# Side-chain swaps in a minibinder against a DUF697 protein

Target, a DUF697 domain-containing protein from Burkholderiales: MANELFLPPSTLEDIEATKSRCKALVTKRALMSAGVSMVPIPGLDFATDVGLLMRLLPEINRLFGLTPAQIERLNPRKQILVYRAMVTFGGALIGRLVTQSLVIQTLKSVGIRLTTKQATKYVPIAGQALSAALGFTAIRYVGLKHIEDCVRVLKGVINDEQQAAAGYPKAERVR

Starting design, a 74-residue minibinder: SDAVIRRIMNLNAEIIRLGARLERLLEEQARNDTDDVRAQIASTKSDMEDVYYQLKPAFRQFFPDLAQEEADNQ

Here is the predicted structure of the unmutated complex.
């Protein structure tokens, strides 16, 4: 089923199911990065991290119903609630095309691979394991952070929908 | 499979801790290169190698397809 556009999860139970599915996906991709990093080819580890995130982050968006195309299919009122929640809770990755430059900037801002540069070189064989562990950590950190941002956005939408349906004024955060 | 993933995550945390320790020891050796610092470096390297030899089979046990992808990338 290519390019199936489905609605964002609309209950807390469905959000948790999607969160669990995405966490499993993130862990699998992080293990792939670690496995590639144990291959001694210069520069392959960072390029692999970029490539994996270029596929992983849009898939997380798709599973949460938060790609640009999916958001555009929502009714106009729900689109407004989603965009407002994205401003409040979303990171740089929700509701937009994930570009190579954005992924590179994200990985560099996390900086996990930069913490033990001497140690990695000093022990060539064990340095492969250290590099693999750093790659696993970087992919998993970025992926899990993004999942939590998606969860917060969708929980915000549910809360705002419940308040509008009950007829109460929106009484969230003081600006 | 969850047990294997947890084992890999624990080993990853250990190798990162040992790598940070080695980084600090190498900085100390640059300032004050003593027999004690050299012994701690050697011990830390040995511990890191022990973790590597535990990680290698854990990856192969968990991801036979991943090991095949590594071979195919050559």
């Amino acid at each position: 089923m290519a390019n199936e556009l489905f609605l964002p999860p609309s209950t807390l139970e469905d959000i948790e199911a999607t969160k669990s599915r995405c966490k499993a996906l993130v862990t699998k991709r992080a293990l792939m990065s670690a496995g590639v990093s144990m291959v001694p080819i210069p520069g392959l580890d960072f390029a692999t991290d970029v490539g994996l995130l270029m596929r992983l982050l849009p898939e997380i968006n798709r599973l949460f119903g938060l790609t640009p195309a999916q958001i555009e299919r929502l009714n106009p009122r729900k689109q407004i609630l989603v965009y407002r929640a994205m401003v409040t809770f979303g990171g740089a990755l929700i509701g937009r095309l994930v570009t190579q430059s954005l992924v590179i900037q994200t990985l560099k801002s996390v900086g996990i691979r930069l913490t033990t540069k001497q140690a990695t070189k000093y022990v060539p064989i064990a340095g492969q394991a250290l590099s693999a562990a750093l790659g696993f950590t970087a992919i998993r950190y970025v992926g899990l952070k993004h999942i939590e941002d998606c969860v917060r956005v969708l929980k915000g939408v549910i809360n705002d929908e419940q308040q509008a349906a009950a007829g109460y004024p929106k009484a969230e955060r003081v600006r | 499979s969850d047990a294997v993933i947890r084992r890999i995550m624990n080993l990853n945390a250990e190798i990162i801790r040992l790598g940070a320790r080695l980084e600090r020891l190498l900085e100390e050796q640059a300032r004050n290169d003593t027999d004690d610092v050299r012994a701690q470096i050697a011990s830390t390297k040995s511990d890191m190698e022990d973790v590597y030899y535990q990680l290698k089979p854990a990856f192969r046990q968990f991801f036979p397809d991943l090991a095949q992808e590594e071979a195919d990338n050559q």

The site is largely helical and nonpolar. Two binder helices lie against target residues T27 to M38 and T116 to R140, where alanines alternate with larger hydrophobic side chains and scattered polar ones. All structures and outcomes here are computed rather than measured, so each statement about binding is a prediction from a scored model of the interface. Each variant is built on, and compared with, the working design, meaning the best one so far.

## I to F at position 8, I to P at 16, L to Q at 26

These swaps all fall in binder helix 1, where I8 rests on target L31, I16 on target A133 and L134, and L26 on target Q118 and Y122. The variant is far less likely to bind, by the model, and has no reliable placement. Proline lacks the backbone hydrogen a helix needs, making it a plausible culprit, though its effect is not isolated.

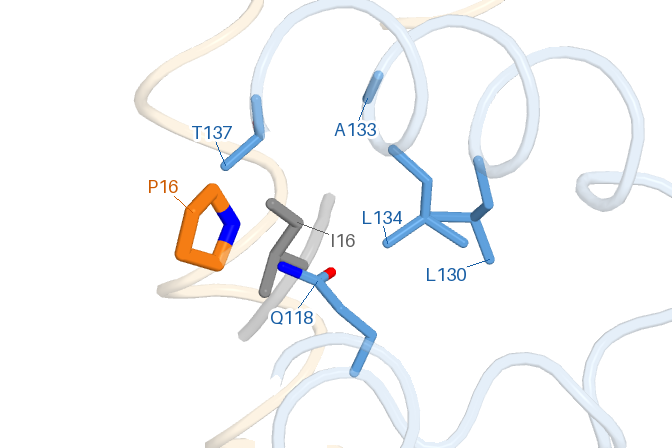
I to P at position 16 near target A133 and L134, with the old side chain gray, the new one orange and target residues blue. The close-ups each come from a single predicted structure, whose polar contacts are dashed; the text goes by what most predictions agree on, which may be fewer bonds.

## I to E at position 5, I to N at 15, A to V at 20

Along helix 1, binder I5 meets target T27, I15 covers target A129 and L130, and A20 grazes target T116. Together the swaps are expected to hurt greatly. No trustworthy complex emerges, possibly because polar side chains are costly to bury where the two isoleucines sat.

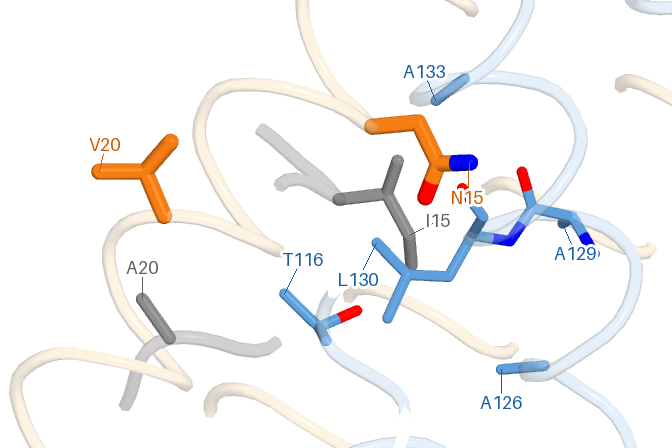
I to N at position 15 and A to V at 20, with target T116, A129 and L130.

## M to V at position 9, K to M at 45, F to M at 59

Binder M9 lies against target F136 and R140; on helix 2, K45 touches target V123, and F59 target A34 and M38. By the score, this variant is far inferior. Its binding mode is uncertain, although valine may be too short to match methionine's reach.

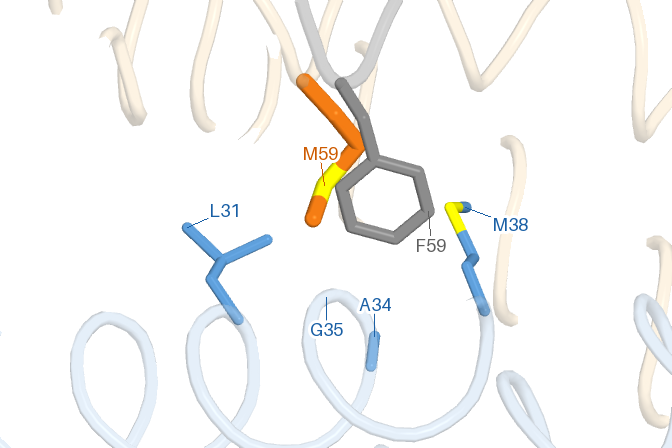
F to M at position 59, beside target A34 and M38.

## M to I at position 9, Y to N at 52, F to W at 62

Binder M9 contacts target F136 and R140, Y52 spans target M38, I125, A126 and A129, and F62 leans on target L31. The model makes this variant less likely to bind and cannot place it with confidence. A small polar asparagine probably covers less than the tyrosine ring did, but the other swaps may contribute.

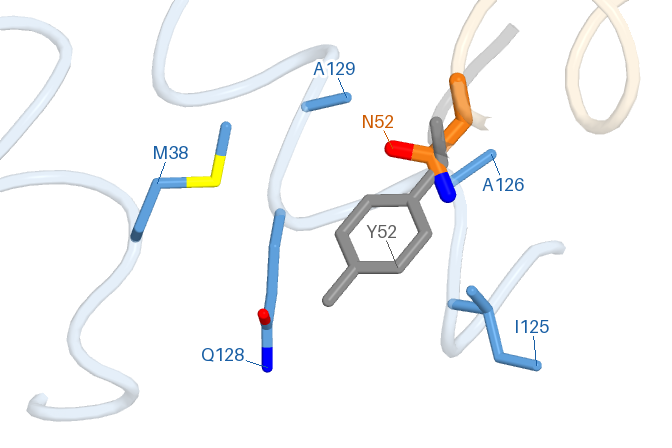
Y to N at position 52, among target M38, I125, A126 and A129.

## E to R at position 23, L to M at 26, F to L at 59

Binder E23 sits against target T116 and Q118, hydrogen bonding to the Q118 side chain and the backbone of Q118 and A119. Binder L26 meets target Q118 and Y122, and F59 target A34 and M38. The combination is expected to hurt. Its geometry is unresolved, but arginine presumably cannot replace glutamate as a hydrogen-bond acceptor.

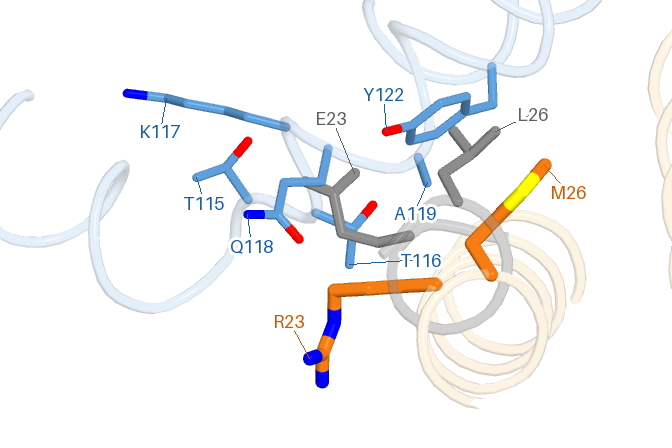
E to R at position 23 and L to M at 26, near target Q118, A119 and Y122.

## L to I at position 22, L to I at 26, E to Q at 70

Binder L22 and L26 share target Y122 and also touch target A119 and Q118, respectively; binder E70 has no lasting partner. The result is inferior by the score, with no dependable pose. Isoleucine branches closer to the backbone than leucine and may fit this patch less comfortably.

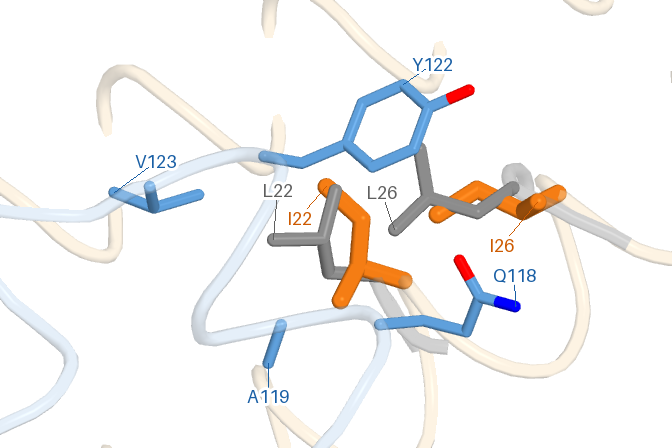
L to I at positions 22 and 26, around target Q118, A119 and Y122.

## I to V at position 15, I to R at 16, I to F at 41

Binder I15 covers target A129 and L130, I16 target A133 and L134, and I41 target Y122. Binding becomes much less likely, by the model, and the docking is uncertain. One possible cause is arginine's charge facing a nonpolar stretch of the target.

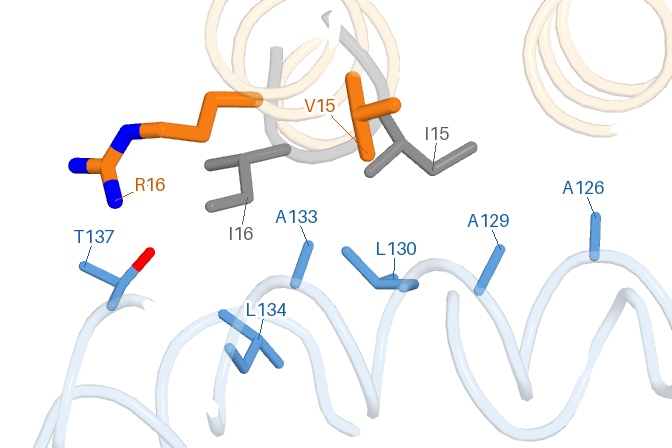
I to R at position 16 and I to V at 15, laid onto the working design's pose near target A129, L130, A133 and L134.

## G to A at position 19, L to M at 26, F to L at 59

Binder G19 only brushes target T116, A119 and L130, while L26 contacts target Q118 and Y122, and F59 target A34 and M38. These swaps are expected to hurt badly, and no convincing complex results. The last two did less harm alongside arginine at binder position 23, hinting that position 19 has little room for a methyl group.

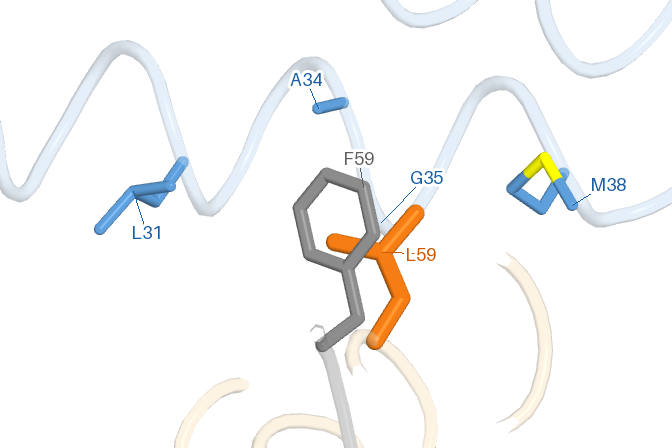
F to L at position 59, facing target A34, G35 and M38.

## A to L at position 20, Y to F at 52, L to W at 55

Binder A20 skims target T116, and L55 skims target A129; Y52 rests on target M38, I125, A126 and A129. The variant is superior by the score and becomes the working design.

Binder L20 now packs against target T115 and T116. Binder F52 keeps the tyrosine's partners except target M38, which W55 takes up along with target A129 and A132. Contact with target M32 passes from binder L66 to F63. Larger side chains probably fill two underused spaces, although no single swap can be credited.

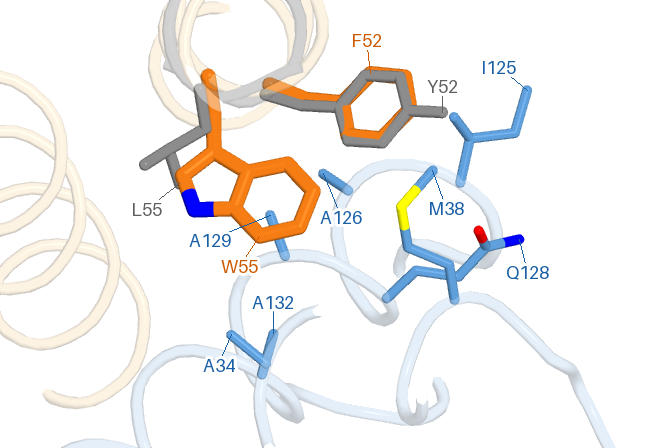
Y to F at position 52 and L to W at 55, with target M38, I125, A129 and A132.

## L to A at position 20, E to Q at 23, K to E at 45

Binder L20 covers target T115 and T116, E23 hydrogen bonds to the target backbone at Q118 and A119, and K45 lies along target Y122 and V123. By the model, the variant is far less likely to bind. Its placement is unclear, but it may suffer from both reduced packing at position 20 and a weaker, neutral acceptor at 23.

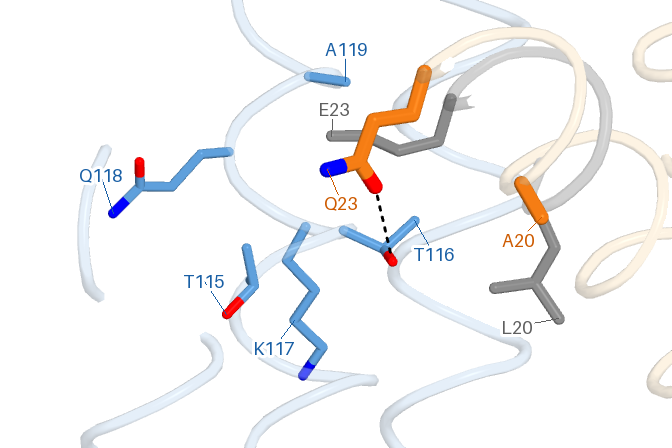
E to Q at position 23 and L to A at 20, beside target T115, T116, Q118 and A119.

## F to I at position 59, P to R at 64, L to E at 66

Late in helix 2, binder F59 touches target A34, G35 and M38, P64 has no regular contact, and L66 meets target G35. This set is expected to help greatly, and all three swaps join the working design.

Binder E66 forms a salt bridge with target K28, while I59 keeps only target A34. Binder I5, F52 and W55 gain target K28, Q128 and A34, respectively, and F63 leaves target L31. Binder R64 has no steady partner, but removing proline may stabilize the helix. That and the new charge pair are both plausible explanations, and cannot be separated here.

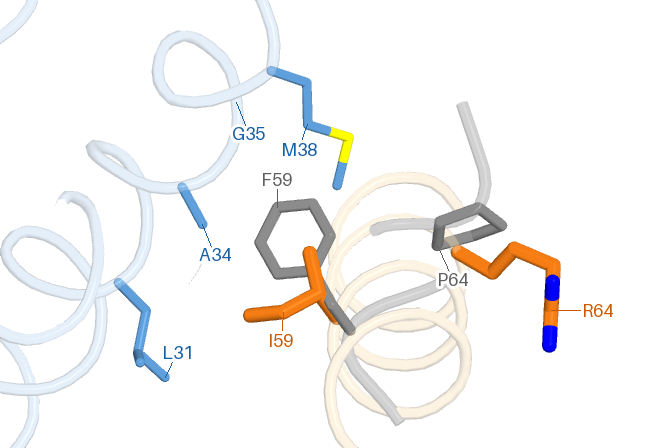
F to I at position 59 and P to R at 64, with target A34, G35 and M38.

## L to A at position 22, E to A at 23, I to V at 41

Binder L22 nestles among target A119, Y122 and V123, E23 hydrogen bonds to target Q118 and A119, and I41 touches target Y122. The trimmed variant is far inferior by the score. Binder A22 and V41 lose steady contact, and A23 merely grazes target A119. New contacts from helix 2 apparently cannot repay the lost packing and hydrogen bonds.

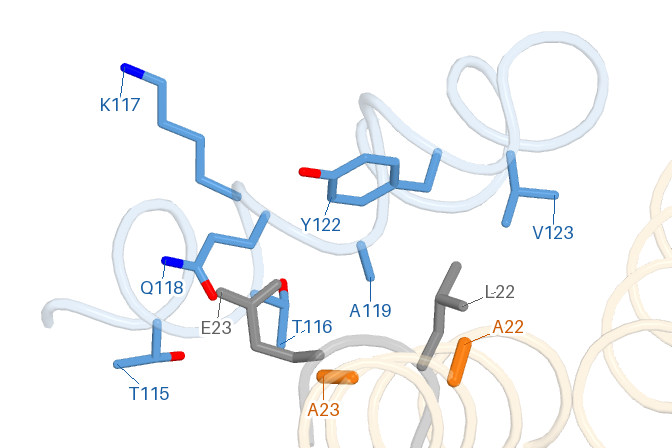
E to A at position 23 and L to A at 22, near target Q118, A119 and Y122.

## M to L at position 9, E to A at 49, F to Y at 52

Binder M9 contacts target F136, E49 brushes target A126, and F52 meets target I125, A126 and Q128. The swaps are expected to hurt. Binder L9 and A49 keep the same partners, while Y52 loses target Q128. The added hydroxyl may be unwelcome, but such similar contacts explain little.

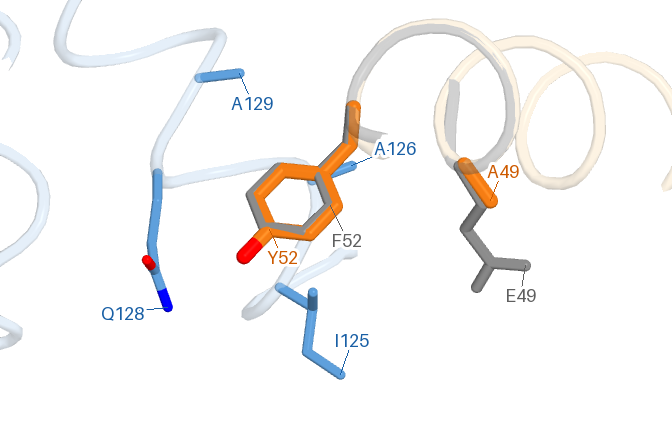
F to Y at position 52 and E to A at 49, by target I125, A126 and Q128.

## L to F at position 20, L to V at 26, E to A at 27

Binder L20 rests on target T115 and T116, L26 on target Q118 and Y122, and E27 lightly on target Q118. This variant is much less likely to bind, by the model. Binder F20 and A27 make no lasting contact, and V26 retains only target Y122. The unchanged binder E23 loses its hydrogen bonds to target Q118, suggesting that its neighbors help position it.

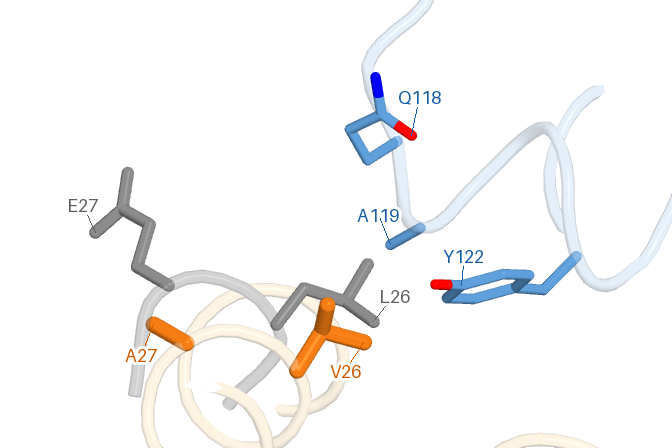
L to V at position 26 and E to A at 27, with target Q118 and Y122.

## E to F at position 23, F to Q at 52, I to V at 59

Binder E23 hydrogen bonds to target Q118 and A119, F52 covers target I125, A126 and Q128, and I59 touches target A34. The score marks the variant as far inferior. The binder shifts, with F23 among target A119, Y122, V123 and L130, Q52 just reaching target A129, and V59 on target L31. The new ring's packing seems a poor trade for the lost hydrogen bonds and the ring at 52.

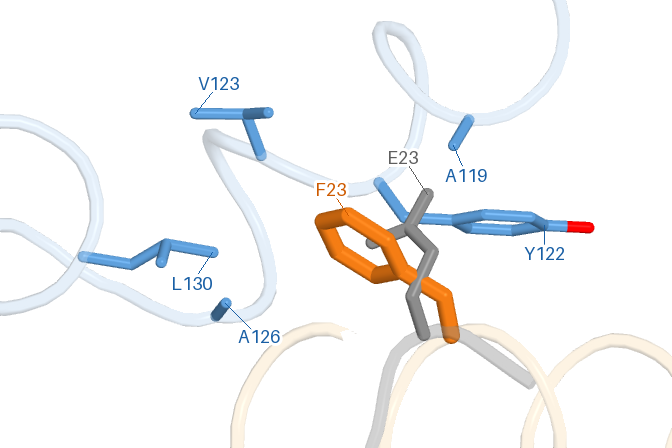
E to F at position 23 near target A119, Y122, V123 and L130, with the old binder laid onto the new pose.

## I to L at position 5, I to T at 15, M to F at 48

Binder I5 meets target K28 and L31, I15 target A129 and L130, and M48 target V123. Collectively, the swaps are expected to hurt severely. Binder L5 only skims target T27, although T15 adds target A133 and F48 reaches target A126, A129 and L130. Binder I16, L20 and L22 lose target L134, T116 and Y122, respectively, so the bulky ring may be displacing helix 1.

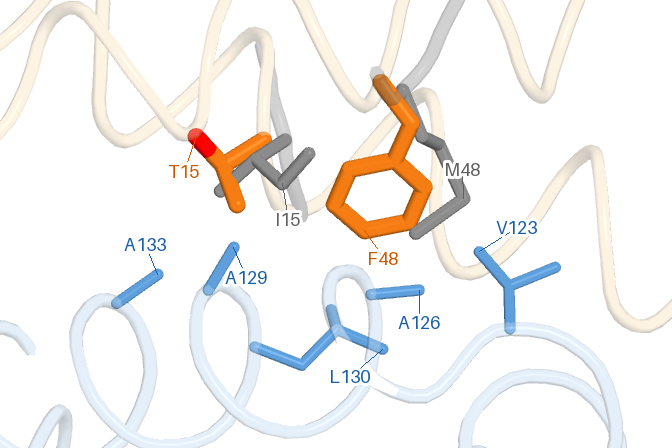
I to T at position 15 and M to F at 48, against target A126, A129 and L130.

## M to T at position 48, F to K at 62, E to A at 66

Binder M48 touches target V123, F62 covers target L31 and M32, and E66 pairs with target K28. The model finds this variant far less likely to bind. Binder T48 moves to target A126, K62 keeps only target L31, and A66 cannot form the salt bridge. Binder I5 and I8 also leave target L31, so weaker charge pairing and packing probably share the blame.

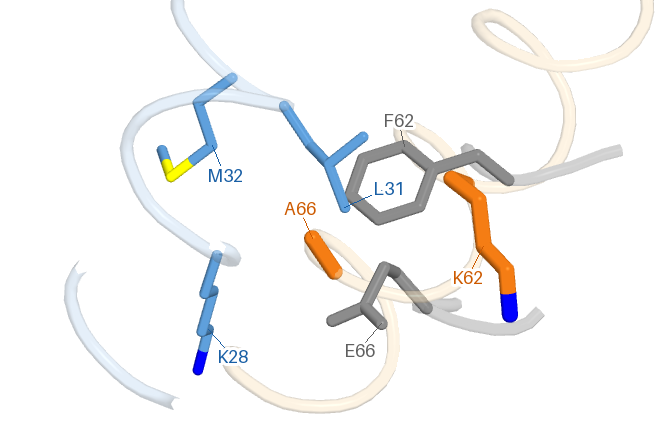
F to K at position 62 and E to A at 66, near target K28, L31 and M32.

## The final design

The best design overall is far superior to the start by the score. It carries A to L at position 20, Y to F at 52, L to W at 55, F to I at 59, P to R at 64 and L to E at 66.

Final sequence: SDAVIRRIMNLNAEIIRLGLRLERLLEEQARNDTDDVRAQIASTKSDMEDVFYQWKPAIRQFFRDEAQEEADNQ

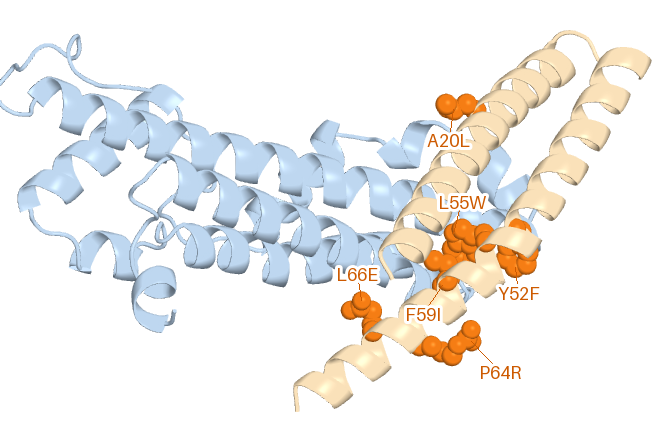
The final complex, with the target pale blue, the binder pale orange and side chains that differ from the start as orange spheres.

## What this target wants from a binder

The predictions favor a hydrophobic face with an acidic anchor at each end, though the grouped swaps leave individual preferences tentative. At one end, binder E23 hydrogen bonds to target Q118 and A119, surrounded by leucines at 20, 22 and 26. At the other, binder E66 and E69 form salt bridges with target K28.

Between the anchors, the model prefers binder isoleucines at 15 and 16 against target A129 to L134, with F52 over target I125 and A126, and W55 bridging target M38 and A132. Binder I5, I8, I59, F62 and F63 give nonpolar cover from target L31 to G35, while I41 and M48 meet target Y122 and V123.

The predictions disfavor variants that put proline within the helices, bring polar or charged groups onto the hydrophobic face, add bulk at binder positions 19 or 48, shorten the leucines around E23, or replace the glutamate at 23 or 66.